Q: Which surface of the target, the bacterial very short patch repair endonuclease, does this 67-residue minibinder cover?

Target: MDSLSPEHRSWNMSRIRGGDTKPELRLRSLLHRAGYRFRLHAKDLPGKPDIVLPRFRTAIFVNGCFWHRHPGCRFATTPSTRPEFWQTKFNGNVERDARNQATLEAAGWQVMVVWECELKSGPEAVLERVRSALREVA

Starting binder: SLEAELNRIADTIMGLDSKQMLAYLKREKARVLAMPESKDTKKMLLFINDLMRIAKQRIQNEKEDNQ

Predicted structure:
């Protein structure tokens, strides 16, 4: 076993993954070019939203389709081995996502979920959806 | 302990892109193959191989979406 605990190693890899993925960077770039000010990786908020726009009290999660179980998405496949393990893991992710969203909404935040596949296939449509939602709360 | 190993692997790959996921799984497969064979290592290899299949399919799908 190396010098890092299993939890520490997982946190380090997750931080690398969650910090600056290509889909998240694309949305960040679109928002920046559209003139929005935002915070990244707000660790003080439930679920540590990837992008926070405080002026609009809006939190955005950029979700990987496989791990967060994007309904109907071809990337939300299920491994064939250990079905009980995966069902527990995926249910836990979905339940945690729902709990974080509910907590944020109870605290007065607008919560948006953007799927990584949506950013790959139609980034401008995603931007327009975000802008529309921001106008509704402004 | 098996459950802990499976959780560690799943947690590690959760934030990796498809190519990083495949590379990590290849390293994990090599590590497990170097261990004494047991019921647990066989289960770990099945788990890893299934995830490698998924990672390869994701890489292929990503290529097709970009065309």
């Amino acid at each position: 076993m190396d010098s890092l605990s299993p939890e520490h190693r997982s946190w380090n890899m997750s931080r690398i993954r969650g910090g600056d993925t290509k889909p998240e960077l694309r949305l960040r770039s679109l928002l920046h070019r559209a003139g929005y000010r935002f915070r990244l990786h707000a660790k003080d908020l439930p679920g540590k939203p990837d992008i926070v726009l405080p002026r609009f009290r809006t939190a955005i999660f950029v979700n990987g389709c496989f791990w967060h179980r994007h309904p109907g998405c071809r990337f939300a496949t299920t491994p064939s081995t250990r079905p009980e393990f995966w069902q527990t893991k995926f249910n836990g992710n979905v339940e945690r996502d729902a709990r974080n969203q509910a907590t944020l909404e109870a605290a007065g935040w607008q919560v948006m979920v953007v799927w990584e596949c949506e950013l790959k296939s139609g980034p401008e449509a995603v931007l327009e959806r975000v802008r529309s939602a921001l106008r509704e709360v402004a | 302990s098996l459950e802990a190993e499976l959780n560690r692997i799943a947690d590690t790959i959760m934030g990796l892109d498809s190519k990083q996921m495949l590379a990590y799984l290849k390293r994990e497969k090599a590590r497990v193959l170097a261990m004494p064979e047991s019921k647990d290592t066989k289960k770990m290899l099945l788990f890893i191989n299934d995830l490698m299949r998924i990672a390869k399919q994701r890489i292929q799908n990503e290529k097709e979406d970009n065309q």

A: Binder helix 1 lies against the target's Trp67, Arg82, Phe85, Trp86 and Lys89, while helix 3 follows the target loop from Arg74 to Arg82 and also reaches Trp86. All structures and binding effects here are a model's predictions, presumably sensible estimates but never measurements.

Q: The first candidate swaps binder aspartate 50 to serine. What happens?

A: Asp50, in helix 3, rests against target Pro79 and hydrogen-bonds to the backbone and side chains of Ser80 and Thr81. The candidate is predicted to bind worse. Serine keeps only a bond to Thr81, probably lacking the reach and charge for the rest. The parent sequence, meaning the best design so far, changes only when a candidate beats it.

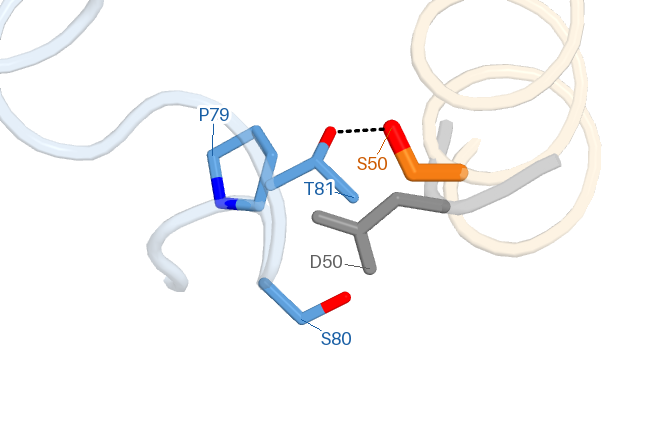
Aspartate 50 to serine beside Pro79, Ser80 and Thr81, with the old side chain gray, the new one orange and target residues blue. Only one of the repeated predictions is pictured each time, with dashes for its possible hydrogen bonds; the discussion ignores those that don't recur across predictions.

Q: What about methionine 14 to glutamate with asparagine 61 to tyrosine?

A: Met14 in helix 1 touches target Trp67, and Asn61 in helix 3 touches Phe75. This pair is predicted to bind far better, and both swaps enter the parent sequence. Glu14 still meets Trp67, Tyr61 covers target Arg74 and Phe75, and binder Arg58 and Glu62 also reach Phe75. The broad ring may help, but neither swap is tested alone.

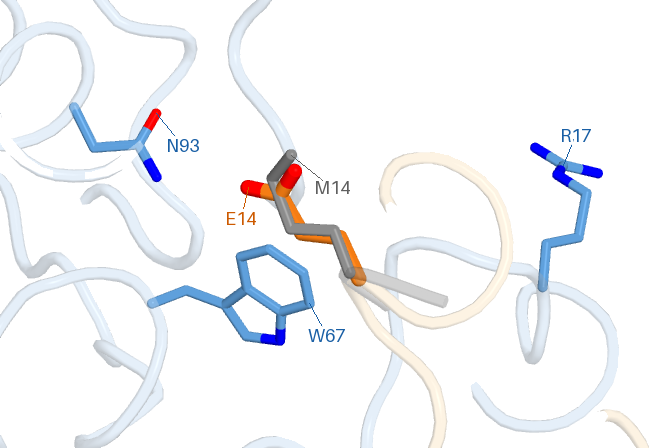
Methionine 14 to glutamate, with target Arg17, Trp67 and Asn93.

Q: And leucine 51 to isoleucine?

A: Leu51, in helix 3, leans on target Trp86. With isoleucine, predicted binding is worse. That contact survives, but binder Ala10 loses its own with Trp86, so the different branching may disturb the fit.

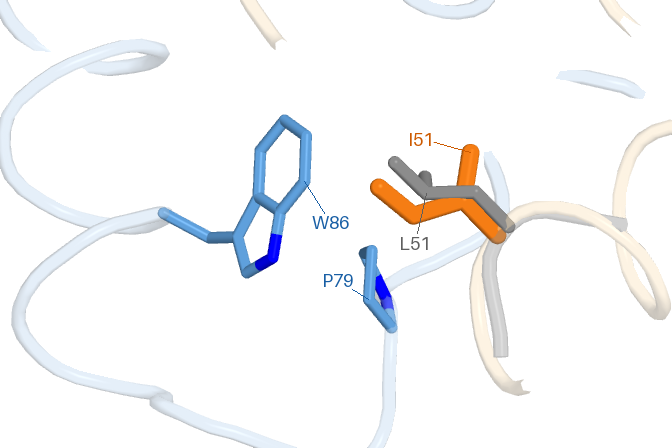
Leucine 51 to isoleucine, near target Pro79 and Trp86.

Q: How does aspartate 50 to histidine fare?

A: Asp50 holds the target loop at Ser80 and Thr81. This candidate is predicted to bind far worse. It cannot be placed reliably, so its contacts are unknown; presumably the ring cannot reproduce the carboxylate's hydrogen bonds.

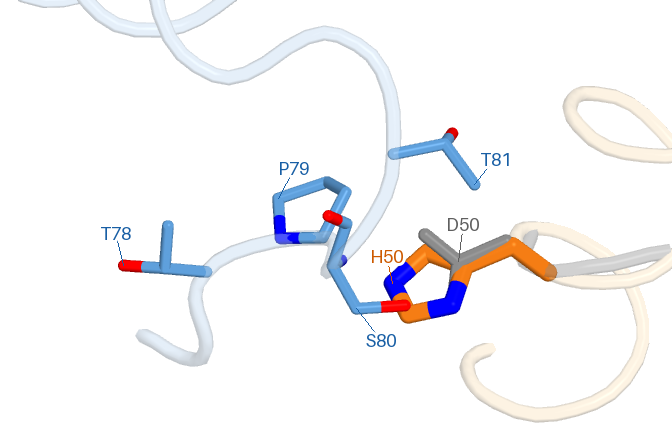
Aspartate 50 to histidine, laid onto the parent's pose, with target Thr78, Pro79, Ser80 and Thr81.

Q: What does tyrosine 61 to isoleucine do?

A: Tyr61 lies across target Arg74 and Phe75, and the swap is predicted to worsen binding. Isoleucine touches both too, suggesting that a flat ring suits these flat side chains better than a branched hydrocarbon does.

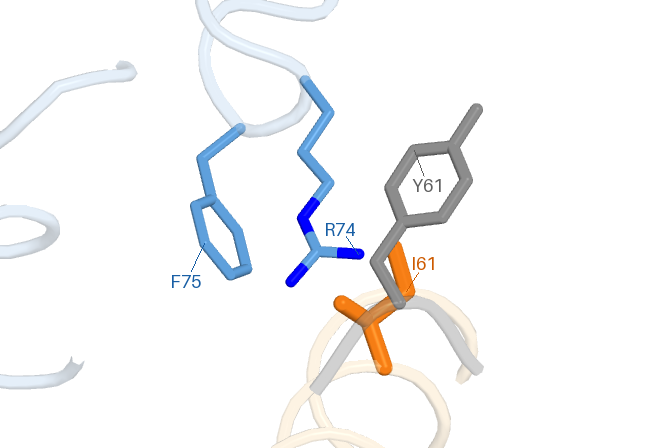
Tyrosine 61 to isoleucine, against target Arg74 and Phe75.

Q: And arginine 58 to phenylalanine?

A: Arg58, in helix 3, contacts target Phe75. The candidate is predicted to bind better and becomes the parent sequence. Phe58 meets both Phe75 and Phe66, likely joining them in an aromatic cluster.

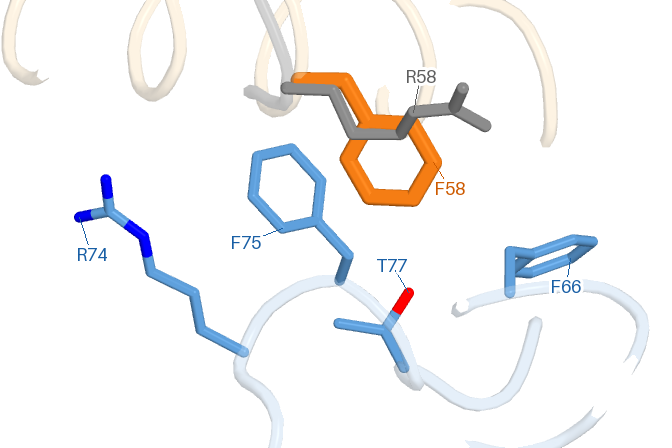
Arginine 58 to phenylalanine, with target Phe66, Arg74, Phe75 and Thr77.

Q: Next door, what about glutamine 57 to methionine?

A: Gln57 only grazes target Thr77. Predicted binding stays about the same, so the swap is dropped. Met57 settles against Thr77, as do binder Ile54 and Phe58, but the added contact apparently brings little.

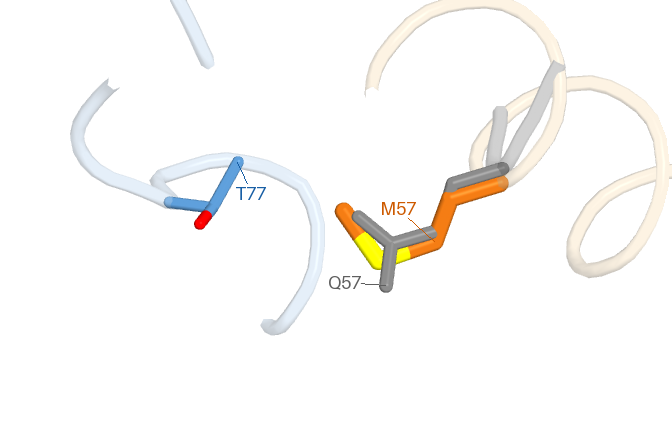
Glutamine 57 to methionine, beside target Thr77.

Q: What follows from asparagine 7 to phenylalanine with tyrosine 61 to glutamate?

A: Asn7, in helix 1, touches target Phe85 and hydrogen-bonds to Lys89. Binder Tyr61 covers Arg74 and Phe75, now with a backbone hydrogen bond to Arg74. The pair is predicted to bind far worse. Phe7 contacts Phe85 and Lys89, and Glu61 forms a salt bridge to Arg74 while touching Phe75. However, binder Glu64 loses its bridge to Arg74, and Glu62 leaves Phe75. Losing the tyrosine ring is a plausible cause, though not isolated here.

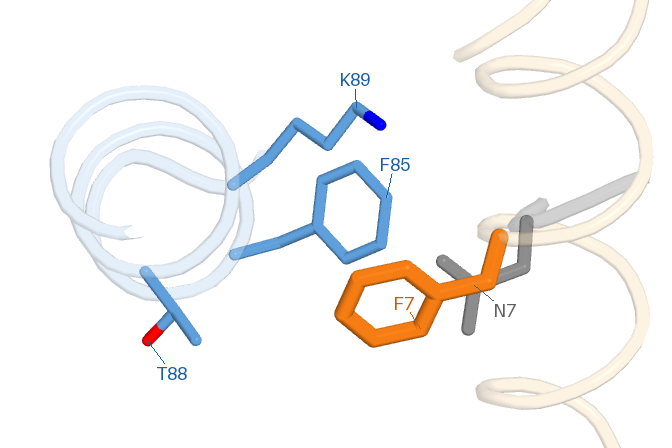
Asparagine 7 to phenylalanine, with target Phe85, Thr88 and Lys89.

Q: And glutamate 64 to aspartate?

A: Glu64, late in helix 3, pairs with target Arg74. The candidate is predicted to bind about equally well. The shorter Asp64 has no stable contact, and Tyr61's backbone bond goes too, so both interactions seem dispensable.

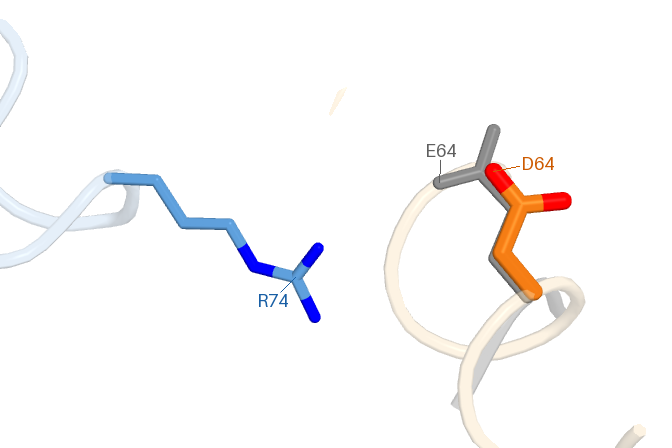
Glutamate 64 to aspartate, near target Arg74.

Q: What about leucine 51 to tyrosine?

A: Leu51 sits against target Trp86. Far worse binding is predicted with tyrosine. It reaches target Phe66 and Trp67 as well, but binder Phe47 loses contact with Arg82, and Asp50 fits less closely against Ser80. The bulk probably pushes its neighbors out of place.

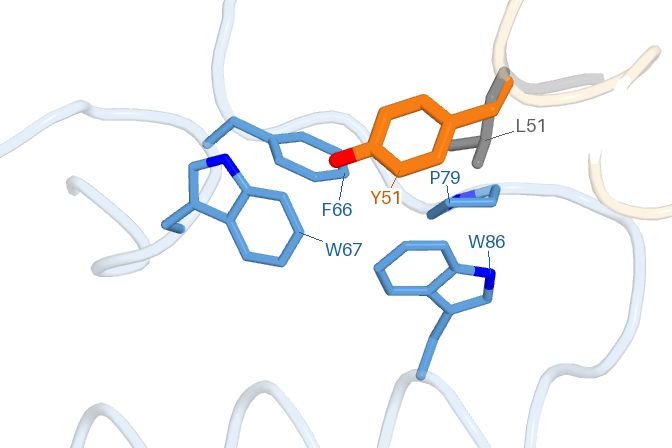
Leucine 51 to tyrosine, among target Phe66, Trp67, Pro79 and Trp86.

Q: How does glutamine 57 to leucine compare?

A: Gln57 skims target Thr77, and the swap leaves predicted binding essentially unchanged. Leucine also just brushes Thr77, while binder Asp50 loses a hydrogen bond to Thr81. Position 57 looks peripheral.

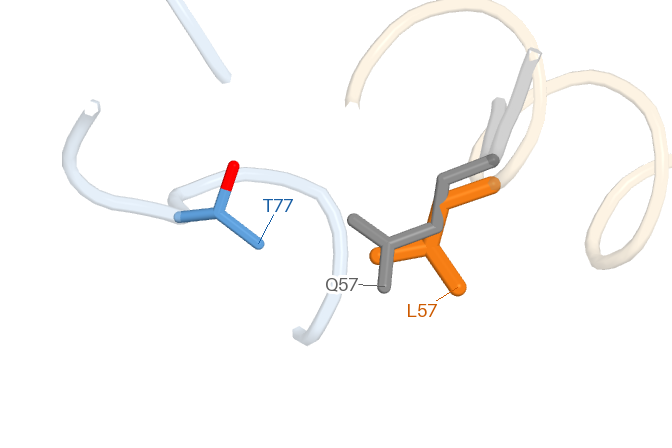
Glutamine 57 to leucine, beside target Thr77.

Q: In helix 1, what about leucine 2 to valine with leucine 6 to valine?

A: Leu2 hardly reaches target Arg82, while Leu6 rests on Arg82 and Phe85. The candidate is predicted to bind much like the parent sequence. The valines keep those contacts, which may suffice even though binder Asn7 lets go of Phe85 and Lys89.

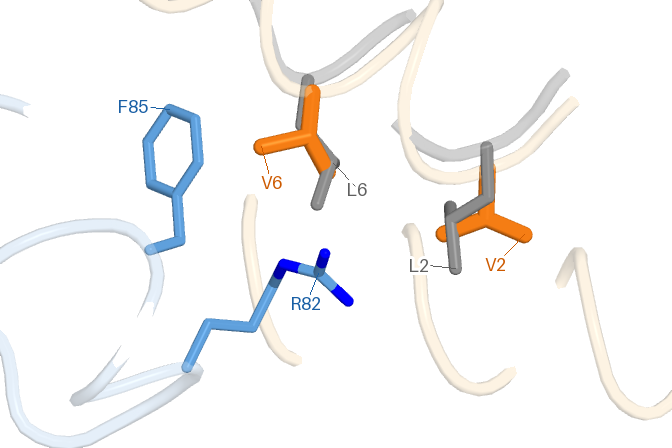
Leucine 6 to valine and leucine 2 to valine, with target Arg82 and Phe85.

Q: And glutamate 3 to glutamine?

A: Glu3 forms a salt bridge with target Arg82. No real change in binding is predicted. Gln3 only brushes Arg82 and Phe85, so the bridge seems to add little, as is common where water competes for charges.

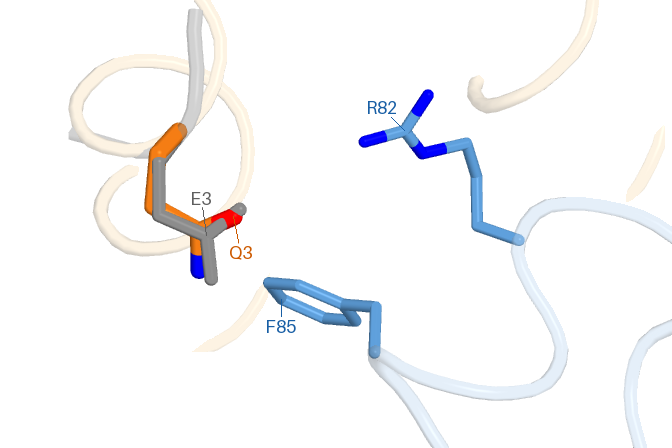
Glutamate 3 to glutamine, near target Arg82 and Phe85.

Q: What does asparagine 7 to tryptophan do?

A: Asn7 meets target Phe85 and bonds to Lys89. Predicted binding holds level. Trp7 spreads over Phe85, Thr88 and Lys89, and binder Glu14 gains a salt bridge to Lys89 and a hydrogen bond to target Asn93. These gains may just offset losing Asn7's bond and binder Ala10's contact with Lys89.

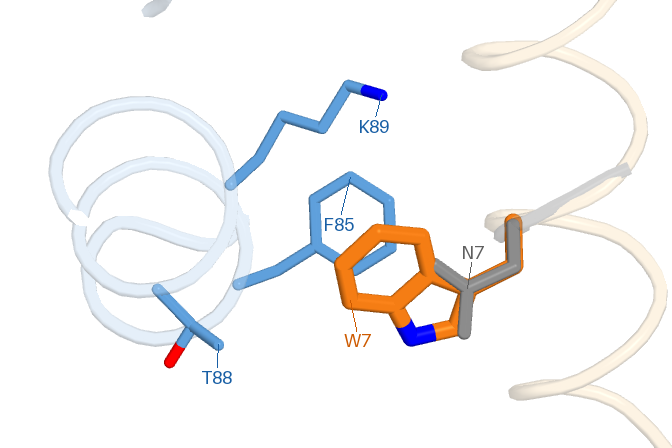
Asparagine 7 to tryptophan, with target Phe85, Thr88 and Lys89.

Q: What about isoleucine 13 to valine with isoleucine 54 to phenylalanine?

A: Ile13 touches target Trp67, and Ile54 touches Pro79. Together the swaps are predicted to make binding far worse. Val13 keeps its contact and Phe54 adds target Phe66 and Thr77, but binder Asp50 loses its fit against Pro79 and Ser80, and a hydrogen bond to Ser80. Crowding by the ring seems likely, although valine may contribute.

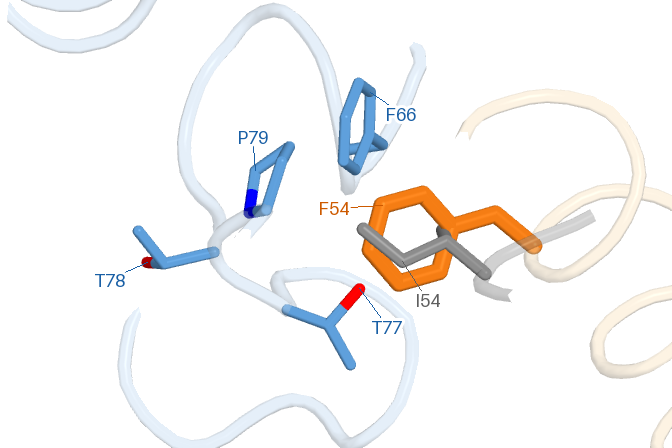
Isoleucine 54 to phenylalanine, with target Phe66, Thr77, Thr78 and Pro79.

Q: And asparagine 7 to phenylalanine with aspartate 50 to glutamine?

A: Asn7 contacts target Phe85 and Lys89, and Asp50 grips Pro79 through Thr81. This candidate is predicted to bind worse. Phe7 touches the same partners, but Gln50 keeps only Pro79. The lost loop hydrogen bonds are the likelier cause, given the other swaps at 50, though neither change is isolated.

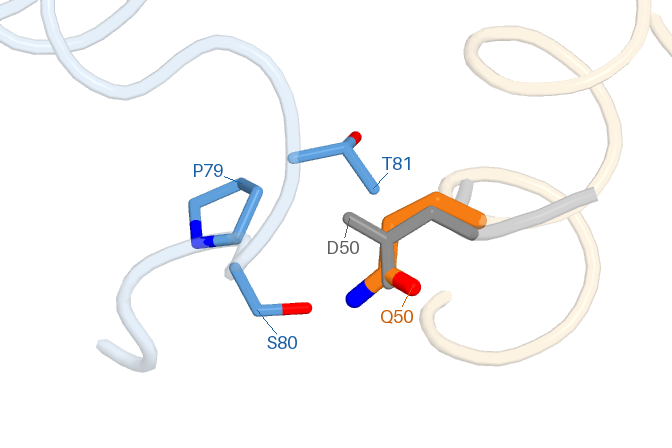
Aspartate 50 to glutamine, beside target Pro79, Ser80 and Thr81.

Q: How about asparagine 7 to methionine?

A: Asn7 again starts against target Phe85 and Lys89. With methionine, the design is predicted to bind about as well. Met7 keeps only Phe85, while binder Glu14 picks up Lys89 and Asn93, perhaps compensating.

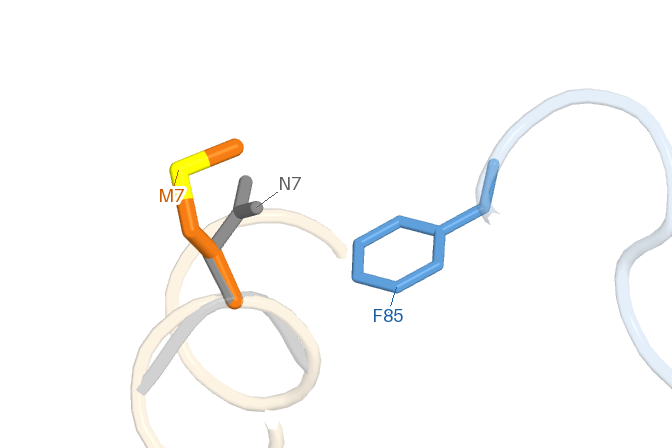
Asparagine 7 to methionine, with the old binder laid onto the new pose, near target Phe85.

Q: And glutamate 14 to aspartate with isoleucine 54 to lysine?

A: Glu14 lies against target Trp67, and Ile54 against Pro79. The prediction is far worse binding. Asp14 retains Trp67, but Lys54 merely skirts target Thr77, Thr78 and Pro79, and binder Asp50 sits less snugly against Ser80. Replacing a hydrophobic contact with a charge may be the cost, but the two effects cannot be separated.

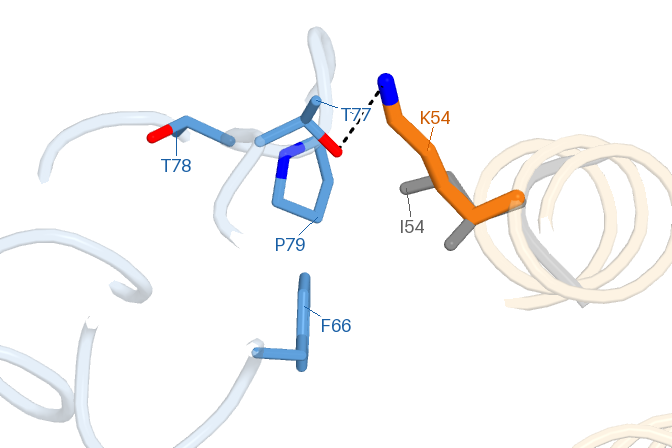
Isoleucine 54 to lysine, with target Phe66, Thr77, Thr78 and Pro79.

Q: Which design comes out best overall?

A: It carries methionine 14 to glutamate, arginine 58 to phenylalanine and asparagine 61 to tyrosine, and is predicted to bind far better than the start.

Final binder: SLEAELNRIADTIEGLDSKQMLAYLKREKARVLAMPESKDTKKMLLFINDLMRIAKQFIQYEKEDNQ

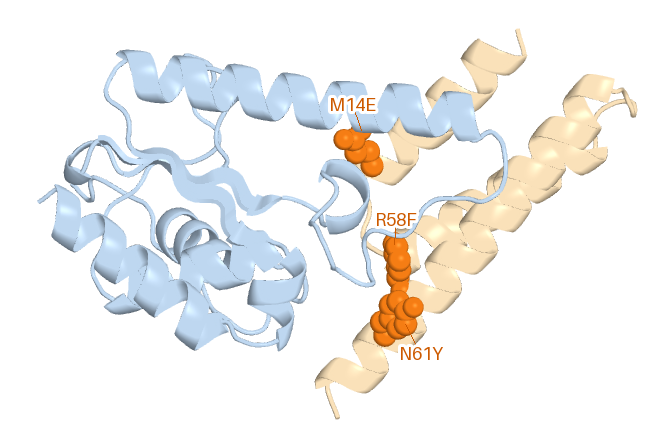
The final complex, with the target pale blue, the binder pale orange and side chains that differ from the start as orange spheres.

Q: What does this target want from a binder?

A: The predictions favor aromatic rings at binder positions 58 and 61, against target Phe66, Arg74 and Phe75, and aspartate at 50 to hydrogen-bond with Ser80 and Thr81. Nearby they favor medium-sized hydrophobic side chains: leucine at 51 for Trp86 and probably isoleucine at 54 for Pro79. Binder Glu14 is retained, with its own contribution unknown, and positions 2, 3, 6, 7, 57 and 64 tolerate some change.

The predictions argue against replacing Asp50, removing the ring at 61, or putting bulk at 51, and probably against bulk or charge at 54. Extra contacts there appear not to repay loosening Asp50's hold on the target loop.